The target was a DUF4258 domain-containing protein from Chloroflexota, or possibly one domain of it. Its binding site spanned strands, helices and connecting loops, and included several arginines and lysines.

Target sequence: MPYRVSNHAREEAQRRGIPMELIQQVMASPGQIVAAHRGRNAYQSKVEIDGALYLVRIIVELGDPTSIITVYRTSKIEKYWSSDE

Starting antibody Fv: VH: QVQLKQSGAELMKPGASVKISCKATGYTFTYYYYEWVKQRPGHGLEWIGEIFPAFNIINYNEKFKGKATLTADTSSNTAYMQLSSLTSEDSAVYYCARDSSREDEEDYDDRIAFWGQGTSVTVSS VL: DIQLTQSPASLSASVGETVTITCRASGNINNMFAWYQQKQGKSPQLLVYNTDDLEDGVPSRFSGSGSGTQYSLKINSLQPEDFGNYYCQHQAEYPLTFGGGTKLELK

The predicted pose of the binder on its target:
Amino acid sequence: MPYRVSNHAREEAQRRGIPMELIQQVMASPGQIVAAHRGRNAYQSKVEIDGALYLVRIIVELGDPTSIITVYRTSKIEKYWSSDE
Amino acid sequence: QVQLKQSGAELMKPGASVKISCKATGYTFTYYYYEWVKQRPGHGLEWIGEIFPAFNIINYNEKFKGKATLTADTSSNTAYMQLSSLTSEDSAVYYCARDSSREDEEDYDDRIAFWGQGTSVTVSS
Amino acid sequence: DIQLTQSPASLSASVGETVTITCRASGNINNMFAWYQQKQGKSPQLLVYNTDDLEDGVPSRFSGSGSGTQYSLKINSLQPEDFGNYYCQHQAEYPLTFGGGTKLELK
Repeated sequence: MPYRVSNHAREEAQRRGIPMELIQQVMASPGQIVAAHRGRNAYQSKVEIDGALYLVRIIVELGDPTSIITVYRTSKIEKYWSSDE
Repeated sequence: QVQLKQSGAELMKPGASVKISCKATGYTFTYYYYEWVKQRPGHGLEWIGEIFPAFNIINYNEKFKGKATLTADTSSNTAYMQLSSLTSEDSAVYYCARDSSREDEEDYDDRIAFWGQGTSVTVSS
Repeated sequence: DIQLTQSPASLSASVGETVTITCRASGNINNMFAWYQQKQGKSPQLLVYNTDDLEDGVPSRFSGSGSGTQYSLKINSLQPEDFGNYYCQHQAEYPLTFGGGTKLELK
């Protein structure tokens, strides 16, 4: 699906080990899409980065195009991963 | 450190317009939501709306559409709210606030943690 | 719009007491819930977010709980600095709304 991301968000995500290629993979084939605050969605996948398992979370504002609000990774997978998926 | 500094108190005549500023320091301005909240004496808190400067995404409380206009100037790291056609019901303290996008890698929680000091608007007759 | 009914509107208590403030939502807000303290002449200060997560720097005598449509803020062993106004808020959908507030006064 079409989406937009600012250069700043790309640079911040890459500094945290989430390059644009990974963002593209998660947006194209998320492990889960879960509800976030204010009717936003989190596209999320479990991803191995530098030998450690993380949950990559992409927070989006739905629209035309969908806008990526933030991209981050967390080791606190249980906090965000839905057991239904 | 995150700081939001609002413009000073305003004494306004009915029918006028006022523009309140909210200057952000200590971080990259454009990639956060900035919230605006109204507080009349004894009436609690009302959410007016929010702006995401990077994409100029603006979400209004329907109650305030036509009354409030939210803008942002990325060159000055400042969010603005303009109130139009002022009446006595617009006399209030107005707050800007930033949603808390993460300071560390481990959490994103959409929380309104950083508040400006407030701007008092008084509409006289 | 999801409406929040906060109670009580006013509460008198003594230092050392434990108090509970409640907030009921008109629809399911799926734990997207926050509590704020506001002292006279000051900006609101976040106490609790996501129902039970304590904001950094907030004393552990504050705690939040709830689910679905029913949420509470508990203050154990009140201190003099805890008197003021308290507001609940949801962030489940637009518009964000606040409860009507609770004025916590020294008895």

Binder residues are marked HC (heavy chain) or LC (light chain), and unmarked residues are the target's. Numbering is sequential along each chain. All structures and binding changes came from a computational model, and none was measured.

## HC I57L

HC I57, in CDR-H2, rested against E61. With HC I57L, predicted binding held about steady. Leucine kept the contact, so the branching of the side chain seemed to matter little.

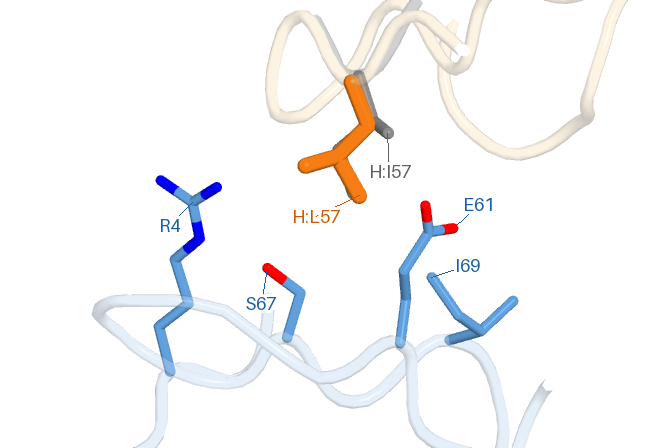
HC I57L near target R4, E61, S67 and I69, with the old side chain gray, the new one orange and target residues blue. These views use one predicted model apiece and draw its polar contacts as dashes; some don't hold up in repeat predictions, and the text doesn't count them.

## HC E106M

HC E106, in CDR-H3, hydrogen-bonded to T74 and S75 and lay against K76. Modelled binding for HC E106M was weaker than for the working design. Methionine lay against R16 instead, and neighbouring HC D107 lost its salt bridges to K76 and K79. The carboxylate had probably helped anchor the loop.

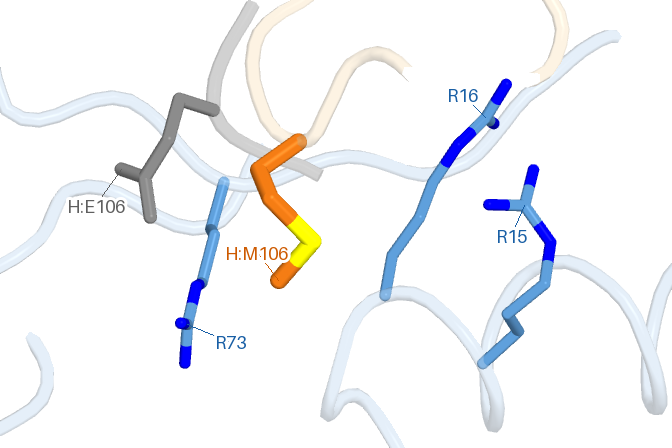
HC E106M with target R15, R16 and R73, the old binder overlaid on the new pose.

## HC F52L and LC L96W

HC F52L changed a CDR-H2 ring that contacted I69, and LC L96W a CDR-L3 side chain that contacted R38. The pair was predicted to make a far poorer binder. No reliable pose emerged, so contacts could not explain the loss, and neither substitution could be singled out.

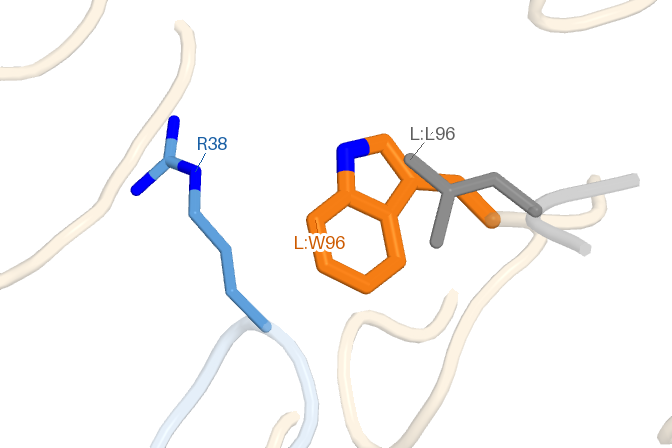
LC L96W with target R38.

## HC F52Y

HC F52Y added a hydroxyl to the ring beside I69. This mutant outperformed the working design in predicted binding and replaced it. Tyrosine preserved the hydrophobic contact with I69 but showed no new hydrogen bond, leaving the gain unexplained.

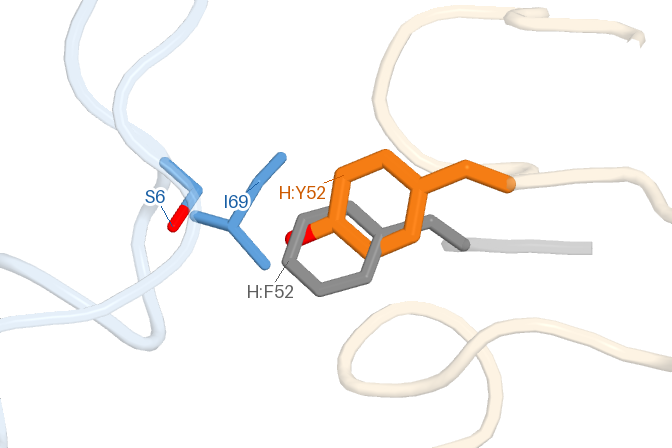
HC F52Y with target S6 and I69.

## HC F55V and HC N59V

In CDR-H2, HC F55 covered R4, V5, S6 and S67, while HC N59 hydrogen-bonded to E61. Under HC F55V with HC N59V, the modelled interaction was disfavoured. HC V55 only grazed S6 and H8, and HC V59 had no consistent partner. Losing the broad ring, the hydrogen bond or both could have been responsible.

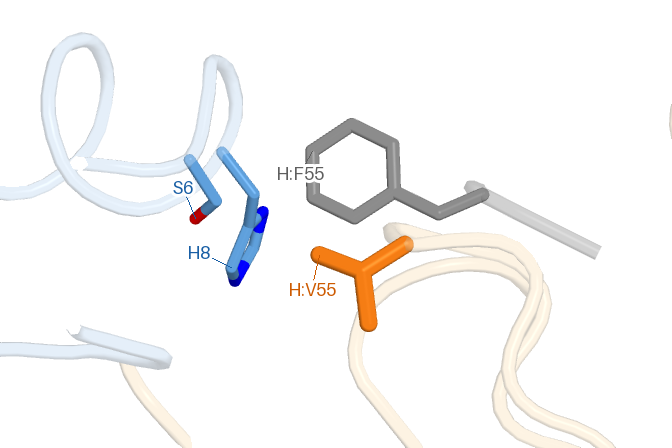
HC F55V with target S6 and H8, the old binder overlaid on the new pose.

## HC E105Y and HC D107R

In CDR-H3, HC E105 brushed R16, while HC D107 formed salt bridges with K76 and K79 and a hydrogen bond with Y80. With HC E105Y and HC D107R, predicted binding dropped. The tyrosine settled against R16, but the arginine put positive charge near K76. Exchanging attraction for repulsion was a plausible cause, though not tested alone.

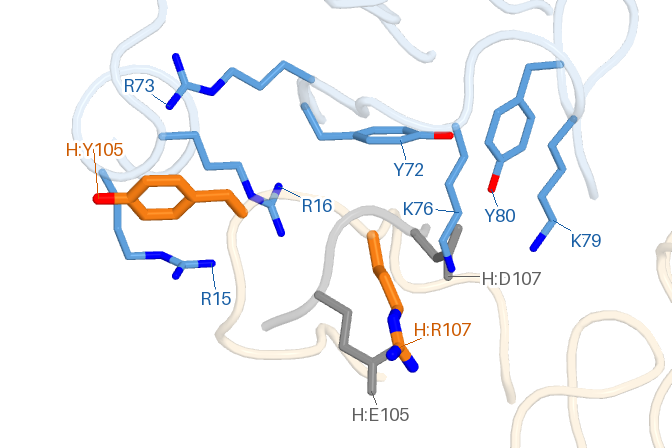
HC D107R and HC E105Y with target R15, R16, Y72, R73, K76, K79 and Y80.

## LC A92Y

LC A92, in CDR-L3, made only glancing contact with A36, R38 and G39. Computed binding for LC A92Y was roughly level with the working design, which was kept. The new hydrogen bonds to R38 and G39 ran between backbones, so the ring itself apparently added little.

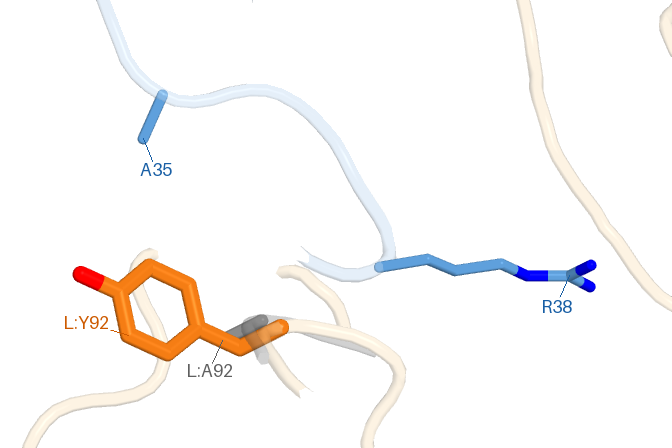
LC A92Y with target A35 and R38.

## HC Y31L

HC Y31, in CDR-H1, lay across helical N7, H8 and E11 and hydrogen-bonded to E11. HC Y31L was predicted to leave a much poorer binder. Leucine reached only H8, suggesting that a smaller, branched side chain could not cover this helix surface.

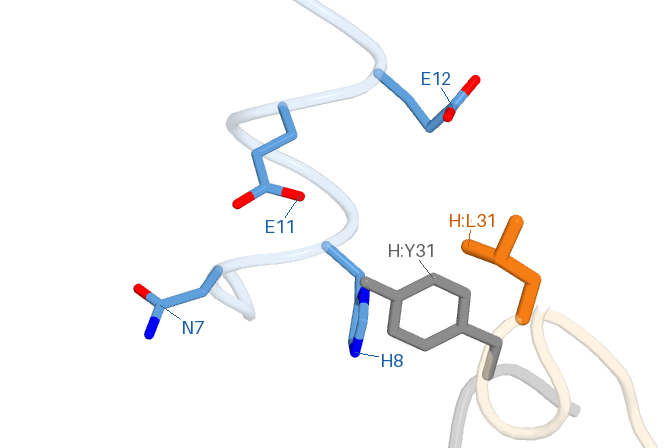
HC Y31L with target N7, H8, E11 and E12.

## HC Y31R and HC E103I

HC Y31R replaced the same tyrosine. HC E103I changed a CDR-H3 glutamate that sat near the like charge of E12 and made a backbone hydrogen bond to R15. The mutant underperformed the working design in modelled binding. Arginine touched and hydrogen-bonded to H8 but missed N7 and E11, and isoleucine scarcely met R15. Reduced helix coverage may again have contributed, but the two effects could not be separated.

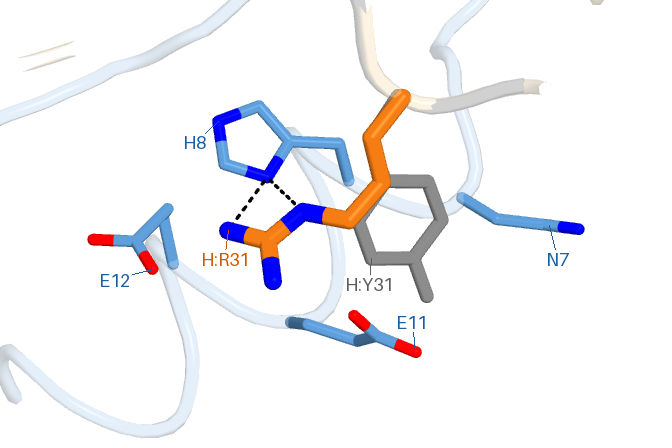
HC Y31R with target N7, H8, E11 and E12.

## HC E103D

HC E103D shortened the acid beside E12 and R15. The predicted interaction was essentially unaffected. Aspartate remained near E12 and lost the bond to R15, which therefore seemed dispensable.

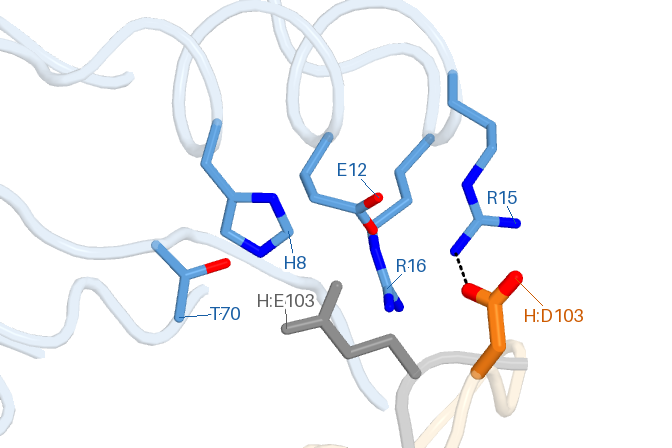
HC E103D with target H8, E12, R15, R16 and T70.

## HC Y33F and HC F55Y

HC Y33, in CDR-H1, contacted R40 and I69 and hydrogen-bonded to E61, while HC F55 covered R4 to S6 and S67. With HC Y33F and HC F55Y, binding fell in the model. HC F33 kept its packing but lost the hydrogen bond. HC Y55 bonded to the backbone of S6 and I68 but left V5. The new bonds may not have repaid those losses, although neither substitution was isolated.

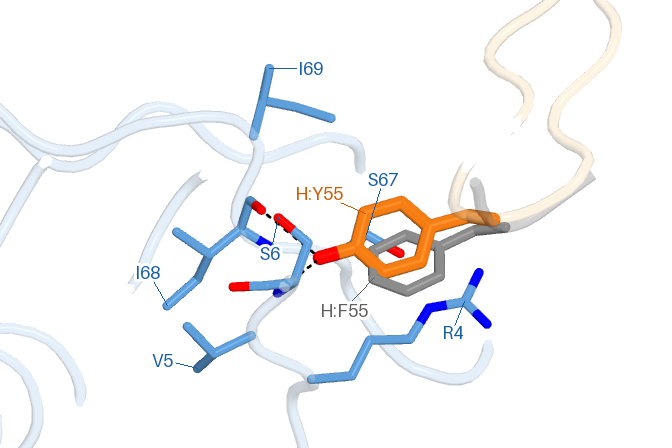
HC F55Y with target R4, V5, S6, S67, I68 and I69.

## HC R102S and HC E106D

In CDR-H3, HC R102 had no regular partner, and HC E106 engaged T74, S75 and K76. Predicted binding with HC R102S and HC E106D was stronger than for the working design, and both were carried forward. Serine made a backbone hydrogen bond to R16, aspartate kept the bonds to T74 and S75, and HC D99 gained a salt bridge to R38. Removing a positive charge near a basic surface may have helped, as may the shorter acid.

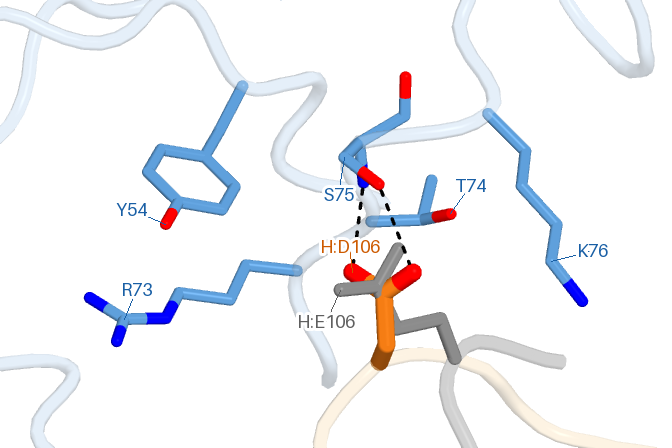
HC E106D with target Y54, R73, T74, S75 and K76.

## HC D107L

HC D107 paired with K76 and K79, bonded to Y80 and made a backbone hydrogen bond to R16. HC D107L was predicted to give a poorer binder. Leucine lost these interactions and merely skimmed R16 and Y72. Together with the earlier arginine mutant, this suggested that the lysines called for a negative charge.

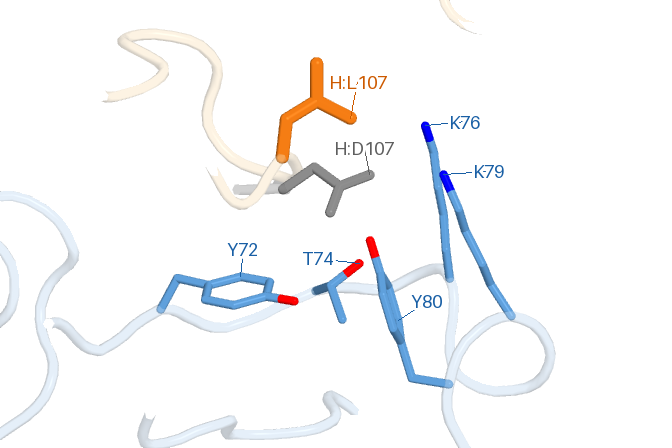
HC D107L with target Y72, T74, K76, K79 and Y80.

## HC A54E and HC D99V

HC A54, in CDR-H2, had no lasting target contact, whereas HC D99, in CDR-H3, formed a salt bridge with R38. The mutant carrying HC A54E and HC D99V outperformed the working design in computed binding and succeeded it. Glutamate reached S6 and N7 and bonded to the N7 backbone, while valine still touched R38. The added contacts may have helped, and other acids already serving R38 may have made the lost bridge expendable. Neither substitution could take sole credit.

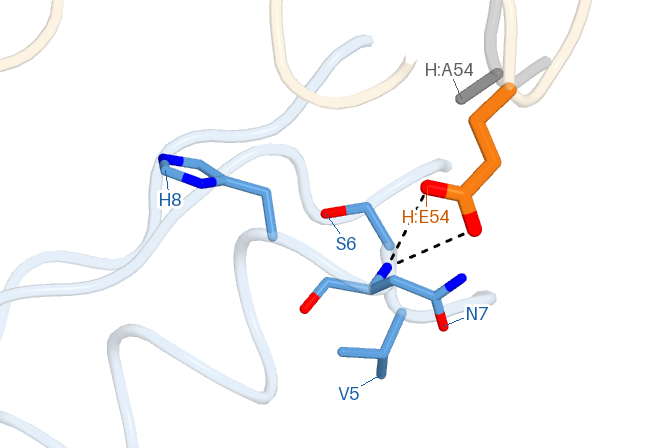
HC A54E with target V5, S6, N7 and H8.

## LC Y94L

LC Y94, in CDR-L3, leaned on R38 and hydrogen-bonded to its backbone. Under LC Y94L, the predicted interaction was favoured, and the substitution was retained. Leucine kept only the packing. It may have fitted the arginine's aliphatic stem better, but the contacts did not establish why.

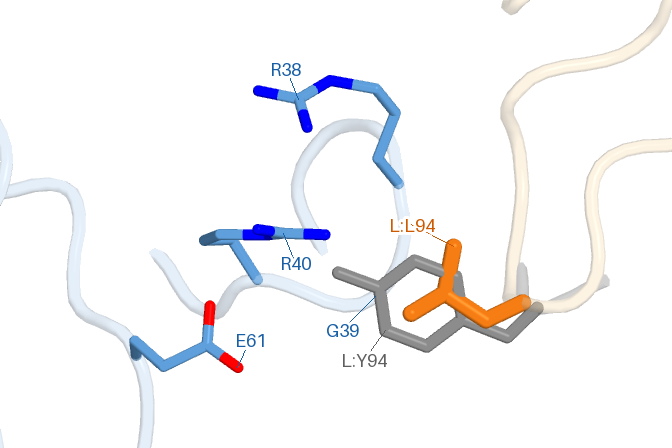
LC Y94L with target R38, G39, R40 and E61.

## HC Y31F

HC Y31F removed the hydroxyl from the ring that covered N7, H8 and E11 and bonded to E11. Modelled binding stayed about the same, and the working design kept tyrosine. Phenylalanine covered the same residues without the hydrogen bond. Set beside the leucine result, this pointed to the ring as the important feature.

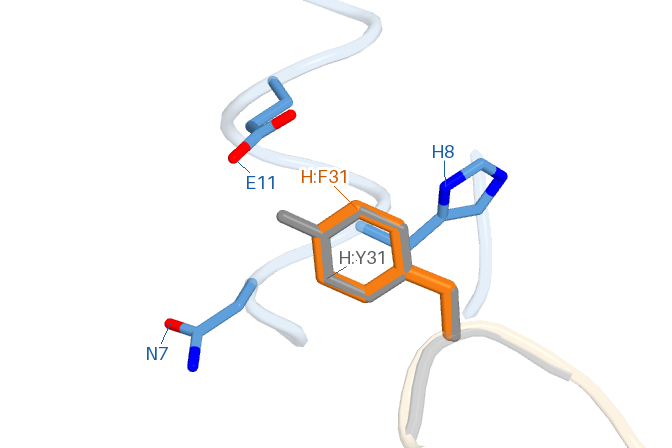
HC Y31F with target N7, H8 and E11.

## The final design and its target

The best design carried HC F52Y, HC A54E, HC D99V, HC R102S, HC E106D and LC Y94L. It was predicted to bind far better than the start, with a confidently modelled interface.

Final sequence: VH: QVQLKQSGAELMKPGASVKISCKATGYTFTYYYYEWVKQRPGHGLEWIGEIYPEFNIINYNEKFKGKATLTADTSSNTAYMQLSSLTSEDSAVYYCARVSSSEDEDDYDDRIAFWGQGTSVTVSS VL: DIQLTQSPASLSASVGETVTITCRASGNINNMFAWYQQKQGKSPQLLVYNTDDLEDGVPSRFSGSGSGTQYSLKINSLQPEDFGNYYCQHQAELPLTFGGGTKLELK

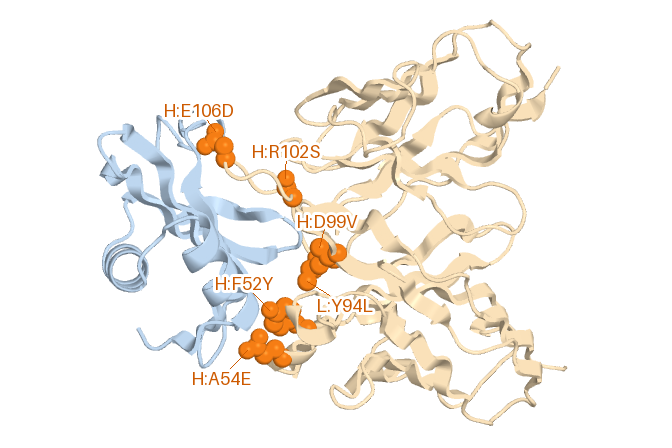
The final complex, with the target pale blue, the binder pale orange and side chains that differ from the start as orange spheres.

The predictions favoured an aromatic ring at HC 31 across N7, H8 and E11, and tyrosine at HC 52 against I69. They also supported keeping HC Y33 and HC N59 bonded to E61 and HC F55 over R4 to S6, though these were tested only in paired substitutions. HC E54, also introduced in a pair, extended the contact to N7.

On the basic side, the predictions favoured acids at HC 106, bonded to T74 and S75, and HC 107, facing K76 and K79. R38 was held by HC E35, HC E50 and HC D110, which were never varied, and by aliphatic packing, with leucine preferred to tyrosine at LC 94. HC 57, HC 103 and LC 92 tolerated the single substitutions tried. The predictions argued against non-aromatic side chains at HC 31, hydrophobic ones at HC 106 or HC 107 and, less directly, positive charge facing the target's lysines.